User: What does a binder need to grip a surface that mixes exposed hydrocarbon with positive charge? The target is a phosphopantetheine-binding protein from Streptomycetaceae, and the binder is a 91-residue miniprotein.

Target: MSSSSAEENTLRALFAEVLELEPESVGLDDDFFNLGGHSQSAIQLVVRIRSRLGVKLSVGDVFAEPTASGLATRLTRAPKASPSIRRLPRGETTT

Starting design: SMLERVVELLSVLFKDFAKKNNLIIRFFAFPRKNEIEVRIIHKKTGDRLSVWYEALAKSEGDDDFEDLLLAMYEGVEEDVEEFIKRVEEKQ

The predicted pose of the binder on its target:
């Protein structure tokens, strides 16, 4: 199943956002790590993908398919993200 | 423990963000309670916030470290951004 151009463009925008690049400078086949990405920025990217697209992508997926077009293809088969934490109902702490 | 490894990495991941935004951000793991506390101090105003998170159980055998790390990163980012906004609105 092919990915949509909307998903590909979303991923290009996320690459640019995370790497602090101009959006038009990120092509569909540009490698995230060749553009200056590293482990920390890959984590940021996955967090954004999970938040914006609601899918459970891993950091390992970025290493395996480090382009907007490749990741868009992986999105078509990714499971939905589910909560891993619960914010506890505690107010501001003063001591 | 897994929570301790998560908080160590979170400290690294938020180091530059905290510096850029005049914040002190500290992370504390409580493995027996399965909880993490995040303490945020605004260096200019002295405003502070403490936020608590519970790690939720997942299926056995999965890589819970990555799921917890990514969820914590998102949650902390959201709470820190809201904290900054509240501090700025008080000015």
């Amino acid at each position: 199943m092919s990915s949509s151009s909307a998903e590909e463009n979303t991923l290009r925008a996320l690459f640019a956002e995370v790497l602090e690049l101009e959006p038009e400078s990120v092509g569909l086949d540009d490698d995230f790590f060749n553009l200056g990405g590293h482990s920390q920025s890959a984590i940021q990217l996955v967090v954004r993908i999970r938040s914006r697209l609601g899918v459970k992508l891993s950091v390992g997926d970025v290493f395996a398919e480090p382009t907007a077009s490749g990741l868009a293809t992986r999105l078509t088969r990714a499971p939905k993200a589910s909560p891993s934490i619960r914010r506890l109902p505690r107010g501001e702490t003063t001591t | 423990s897994m929570l301790e490894r998560v908080v160590e990495l979170l400290s690294v991941l938020f180091k530059d963000f905290a510096k850029k935004n005049n914040l002190i951000i500290r992370f504390f793991a409580f493995p027996r309670k399965n909880e993490i506390e995040v303490r945020i101090i605004h260096k200019k105003t002295g405003d502070r916030l403490s936020v608590w998170y519970e790690a939720l159980a997942k299926s056995e055998g999965d890589d819970d470290f990555e799921d917890l790390l990514l969820a914590m990163y998102e949650g902390v980012e959201e709470d820190v951004e809201e904290f900054i906004k509240r501090v700025e609105e008080k000015q």

Model: It must cover nonpolar patches on the target's helices while accommodating nearby arginines and the exposed backbone of an extended tail. All the structures and outcomes here are computed, not measured.

User: The first trial makes L49I, Y53P, E54H and L56K in the binder's third strand and following loop. L49 touches target E92, and Y53 touches I85 and R87. E54 pairs with target R86 through backbone and charge and contacts L88, while L56 covers P83 through R86. What happens?

Model: The variant scores far below the start, with no reliable placement on the target. Proline may disrupt the strand, and lysine brings positive charge near target R86, but no single change can be blamed.

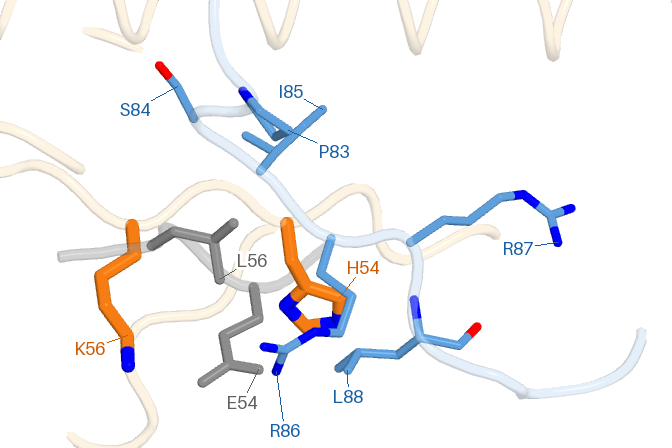
E54H and L56K overlaid on the earlier pose beside target P83 through L88, with old side chains gray, new ones orange and target residues blue. Here and below, any dashes link polar atoms that lie close in one sampled model; the text counts only contacts that most of the models share.

User: What about A57V, at a loop alanine with no consistent target contact?

Model: It is predicted to boost binding and becomes the working design. Valine rests against target S84, and binder R48 and L49 gain backbone hydrogen bonds to target T94 and T93. The extended pairing with the tail may contribute.

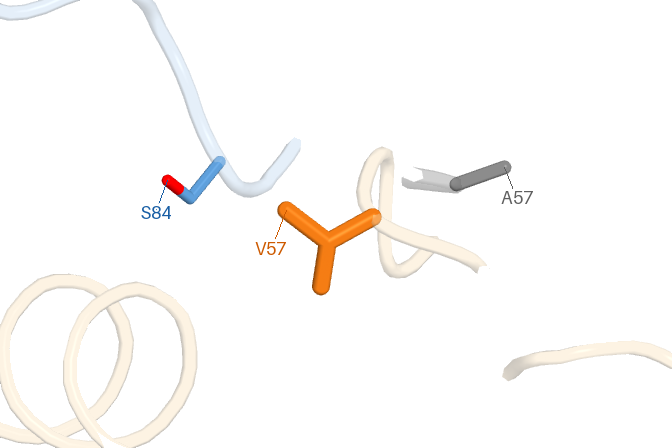
A57V beside target S84.

User: Next come D47E and D67P. Strand residue D47 grazes target T95, and D67, in the second helix, forms salt bridges with target R50 and K56.

Model: The pair brings a large predicted loss. E47 has no lasting contact, P67 only brushes target R50 and S84, and binder L49 loses its bond to T93. Removing the salt bridges and putting proline in a helix are plausible causes, though neither change is tested alone.

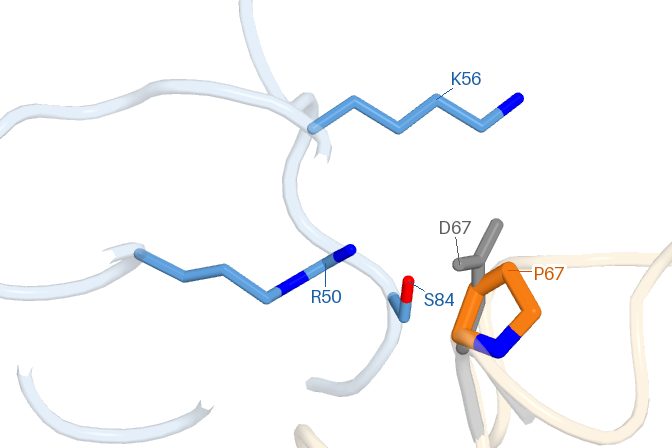
D67P with target R50, K56 and S84.

User: How do L13T and L56G fare? L13, in the first helix, lies against target Q40 and I43, and L56 against P83 through R86.

Model: They are expected to reduce affinity sharply, and the complex has no dependable arrangement. Both remove hydrocarbon, probably weakening the hold on the helices and the tail at once.

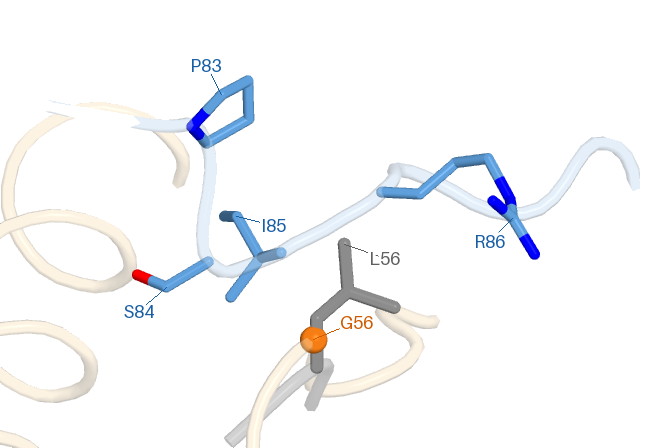
L56G with target P83 through R86.

User: And F17L with E74G? F17 has no regular target partner, while E74, in the second helix, touches target V47 and hydrogen-bonds to S51.

Model: This scores above the working design and replaces it. L17 stays off the target, G74 just grazes V47, and binder L49 loses its bond to T93. The contacts don't explain the gain.

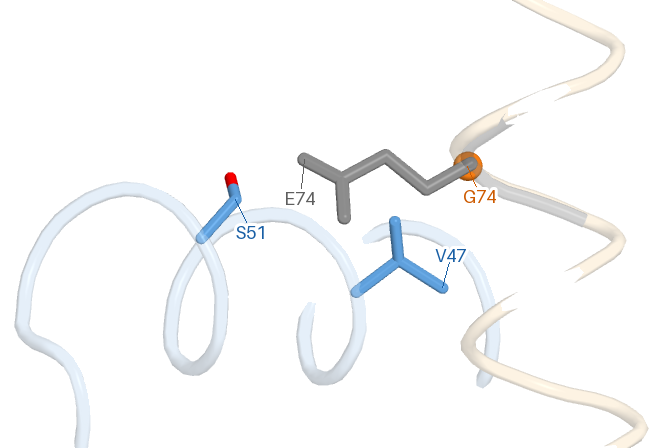
E74G with target V47 and S51.

User: L70F and E77S both alter the second helix. L70 sits against target I43, V47 and R50, and E77 forms a salt bridge with target R48.

Model: That variant is far inferior by the score. F70 touches V46, V47 and R50 but leaves I43, and S77 has no partner. Binder L13 and E66 also lose hydrogen bonds to target Q40 and V59. The ring may displace the helix, although the missing salt bridge could matter too.

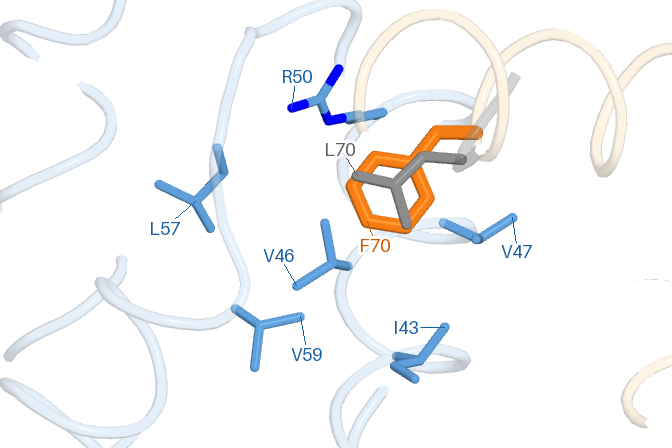
L70F among target I43, V46, V47, R50, L57 and V59.

User: What does K43I do, at a loop position without a steady target contact?

Model: Predicted binding is essentially unchanged, so K43 stays. Isoleucine finds no partner either, which probably explains the indifference.

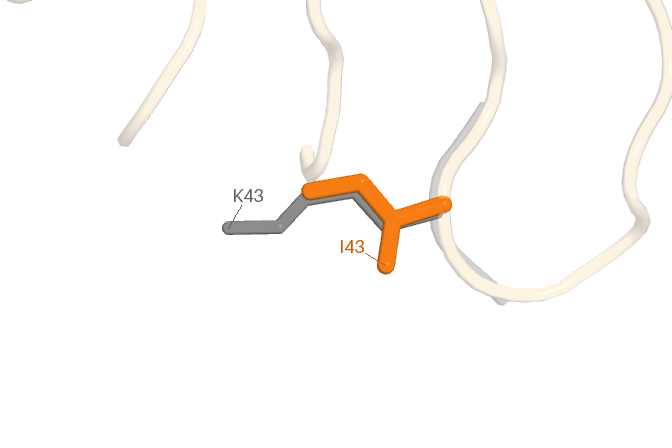
K43I, with no target residue close enough to draw.

User: E66D shortens an acid in the second helix. E66 rests on target S58 and hydrogen-bonds to the backbone of V59.

Model: It is predicted to diminish binding greatly. Aspartate skims S58 and loses the hydrogen bond, and new contacts from binder E54 to target R86 and L70 to V46 don't compensate. With charge preserved, reach is the likely issue: the side chain is a methylene shorter.

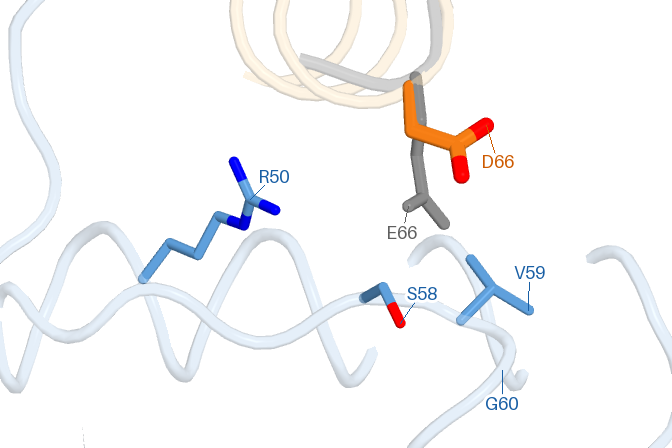
E66D with target R50, S58, V59 and G60.

User: Then E35D and E54S? These strand residues both touch target L88 and form salt bridges, E35 with target R90 and E54 with target R86.

Model: They score about level with the working design and aren't kept. D35 retains its salt bridge but leaves L88. S54 loses its salt bridge but keeps the backbone bond and the L88 contact, suggesting that strand pairing matters more here than charge.

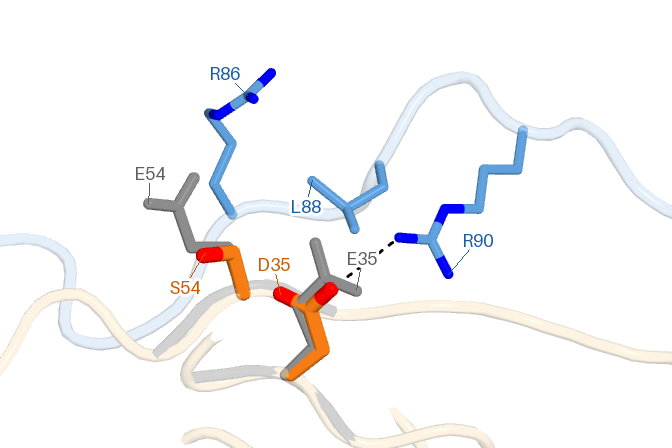
E54S and E35D with target R86, L88 and R90.

User: V57S replaces the loop valine that touches target S84.

Model: The prediction hardly moves, and valine stays. Serine makes no consistent contact, so touching S84 is unlikely to explain valine's earlier advantage over alanine.

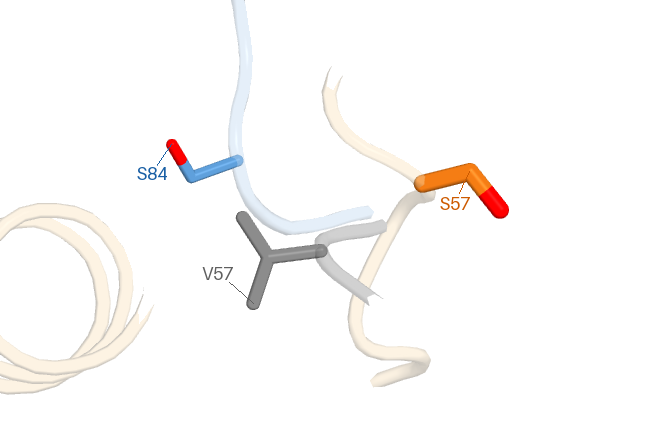
V57S beside target S84.

User: What about E8A, W52V, S59G and V76T together? Only W52, in the third strand, engages the target, lying against L88 and R90 and bonding to the backbone of L88.

Model: They give a predicted gain, and all join the working design. V52 keeps both interactions with L88 but leaves R90, and the other three remain without partners. Binder E54 gains side-chain packing with target R86, while V57 leaves S84. Valine suits strands, which may help, but the credit can't be assigned.

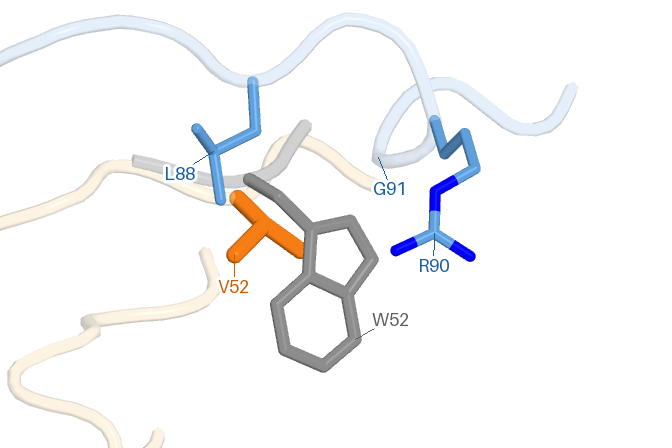
W52V with target L88, R90 and G91.

User: Y53V removes the strand's ring that lies against target I85 and R87.

Model: Expected affinity is much the same, so tyrosine remains. Valine reaches both partners, although binder V51 and E54 lose packing against target R87 and R86. The ring appears dispensable.

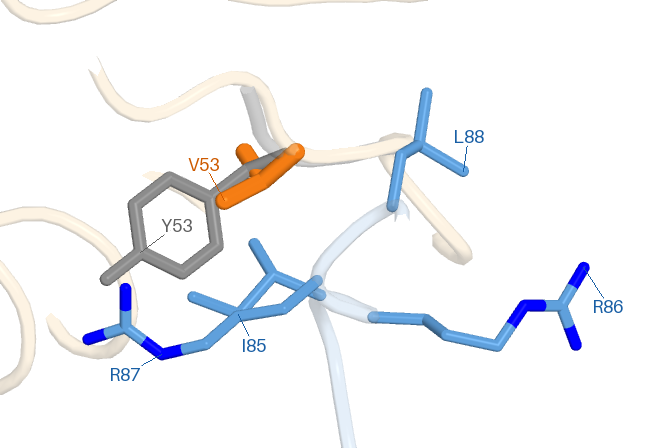
Y53V with target I85 through L88.

User: And Y53D, putting an acid against those same residues?

Model: It scores about even and isn't adopted. Aspartate keeps both contacts and adds a salt bridge to target R87, while binder E54 loses packing against target R86. The cost of stripping water from the charges may offset their attraction.

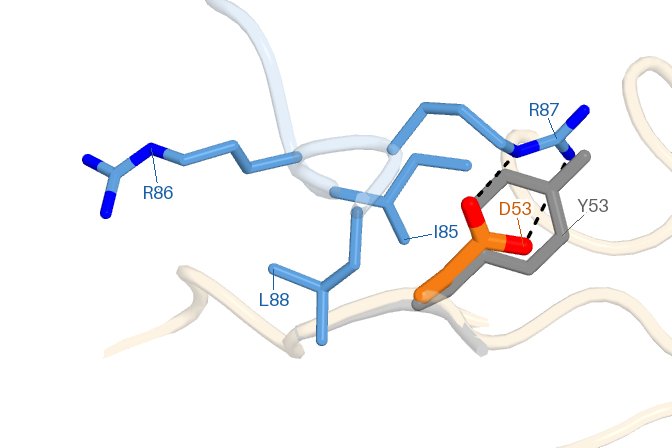
Y53D with target I85 through L88.

User: Now V52Y, E54W, E66M and L68H. V52 and E54 pair with the backbone of target L88 and R86. In the second helix, E66 bonds to target V59, and L68 brushes S84 and I85.

Model: The result is far below the working design by the score, with no trustworthy bound structure. Methionine cannot reproduce E66's carboxylate hydrogen bond, a plausible cause given E66D. The new rings may also crowd the strand, though position 52 has accommodated tryptophan.

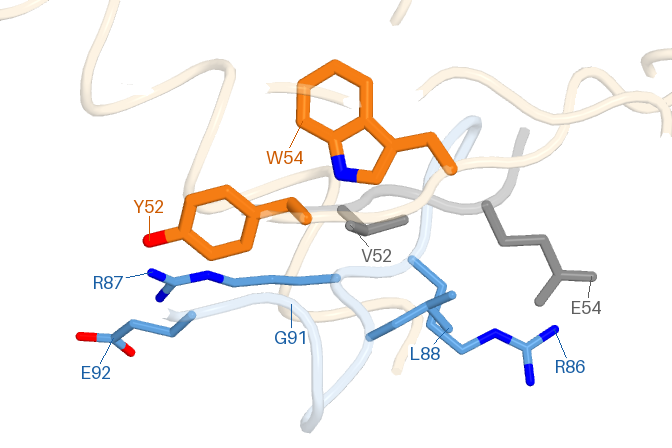
E54W and V52Y overlaid on the earlier pose with target R86, R87, L88, G91 and E92.

User: How about L56V, E66P, L70F and A71L? L56 covers target P83 through R86, E66 meets S58 and V59, L70 meets I43, V47 and R50, and A71 sits against S84 and I85.

Model: A steep loss is predicted, and the binder's position becomes uncertain. Proline removes E66's side-chain hydrogen bond, and added bulk at 70 and 71 may crowd the interface. Their separate effects are unknown.

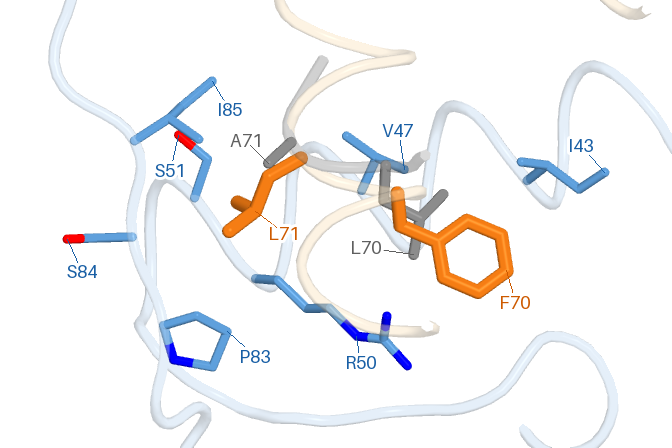
L70F and A71L with target I43, V47, R50, S51, P83, S84 and I85.

User: What of L13Q, L68K, L70R and A71E? L13 and L70 share target I43, while L68 and A71 border target S84 and I85.

Model: They are expected to reduce affinity severely, and no credible binding geometry emerges. Each puts a polar or charged group near target hydrocarbon, and R70 would also face target R50. Together they probably spoil the nonpolar contact surface.

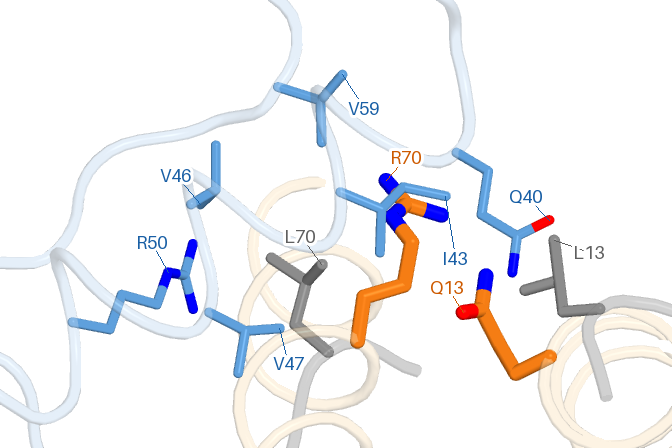
L70R and L13Q overlaid on the earlier pose with target Q40, I43, V46, V47, R50 and V59.

User: Which design is best overall?

Model: The one carrying E8A, F17L, W52V, A57V, S59G, E74G and V76T. It scores far above the start, and its interface is modelled with confidence.

Final design: SMLERVVALLSVLFKDLAKKNNLIIRFFAFPRKNEIEVRIIHKKTGDRLSVVYEALVKGEGDDDFEDLLLAMYGGTEEDVEEFIKRVEEKQ

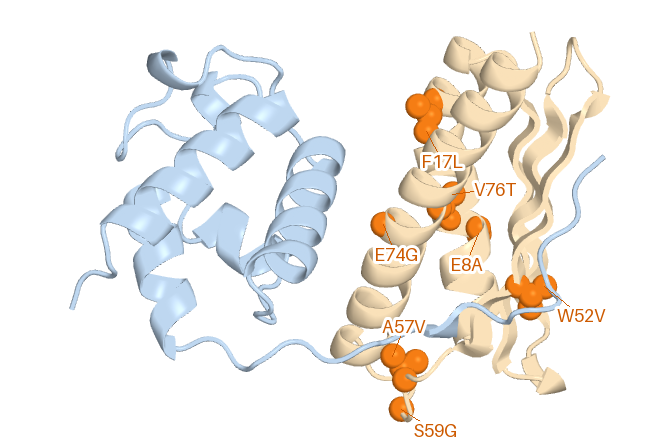
The final complex, target pale blue and binder pale orange, with side chains that differ from the start as orange spheres.

User: So what does this target want from a binder?

Model: Against the target's helices, the predictions favor leucines at binder 13 and 70 covering I43 and V47, with Y73 hydrogen-bonding to Q40 and Q44. They favor a glutamate at 66, long enough to reach the backbone of target V59, and acids at 67 and 77 facing target R50, K56 and R48.

Along the tail, they favor backbone pairing from binder 52, 54 and 56 to target L88, R86 and S84, with L56, A71 and M72 around target I85. Side chains on the strand have more latitude: valine serves at 52, tyrosine, valine or aspartate at 53, and glutamate or serine at 54.

The clearest thing to avoid is shortening E66. Evidence from combined changes also argues against prolines in the contacting strand or helix, extra bulk at 70 and 71, and smaller or polar replacements for the leucines at 13, 56 and 70.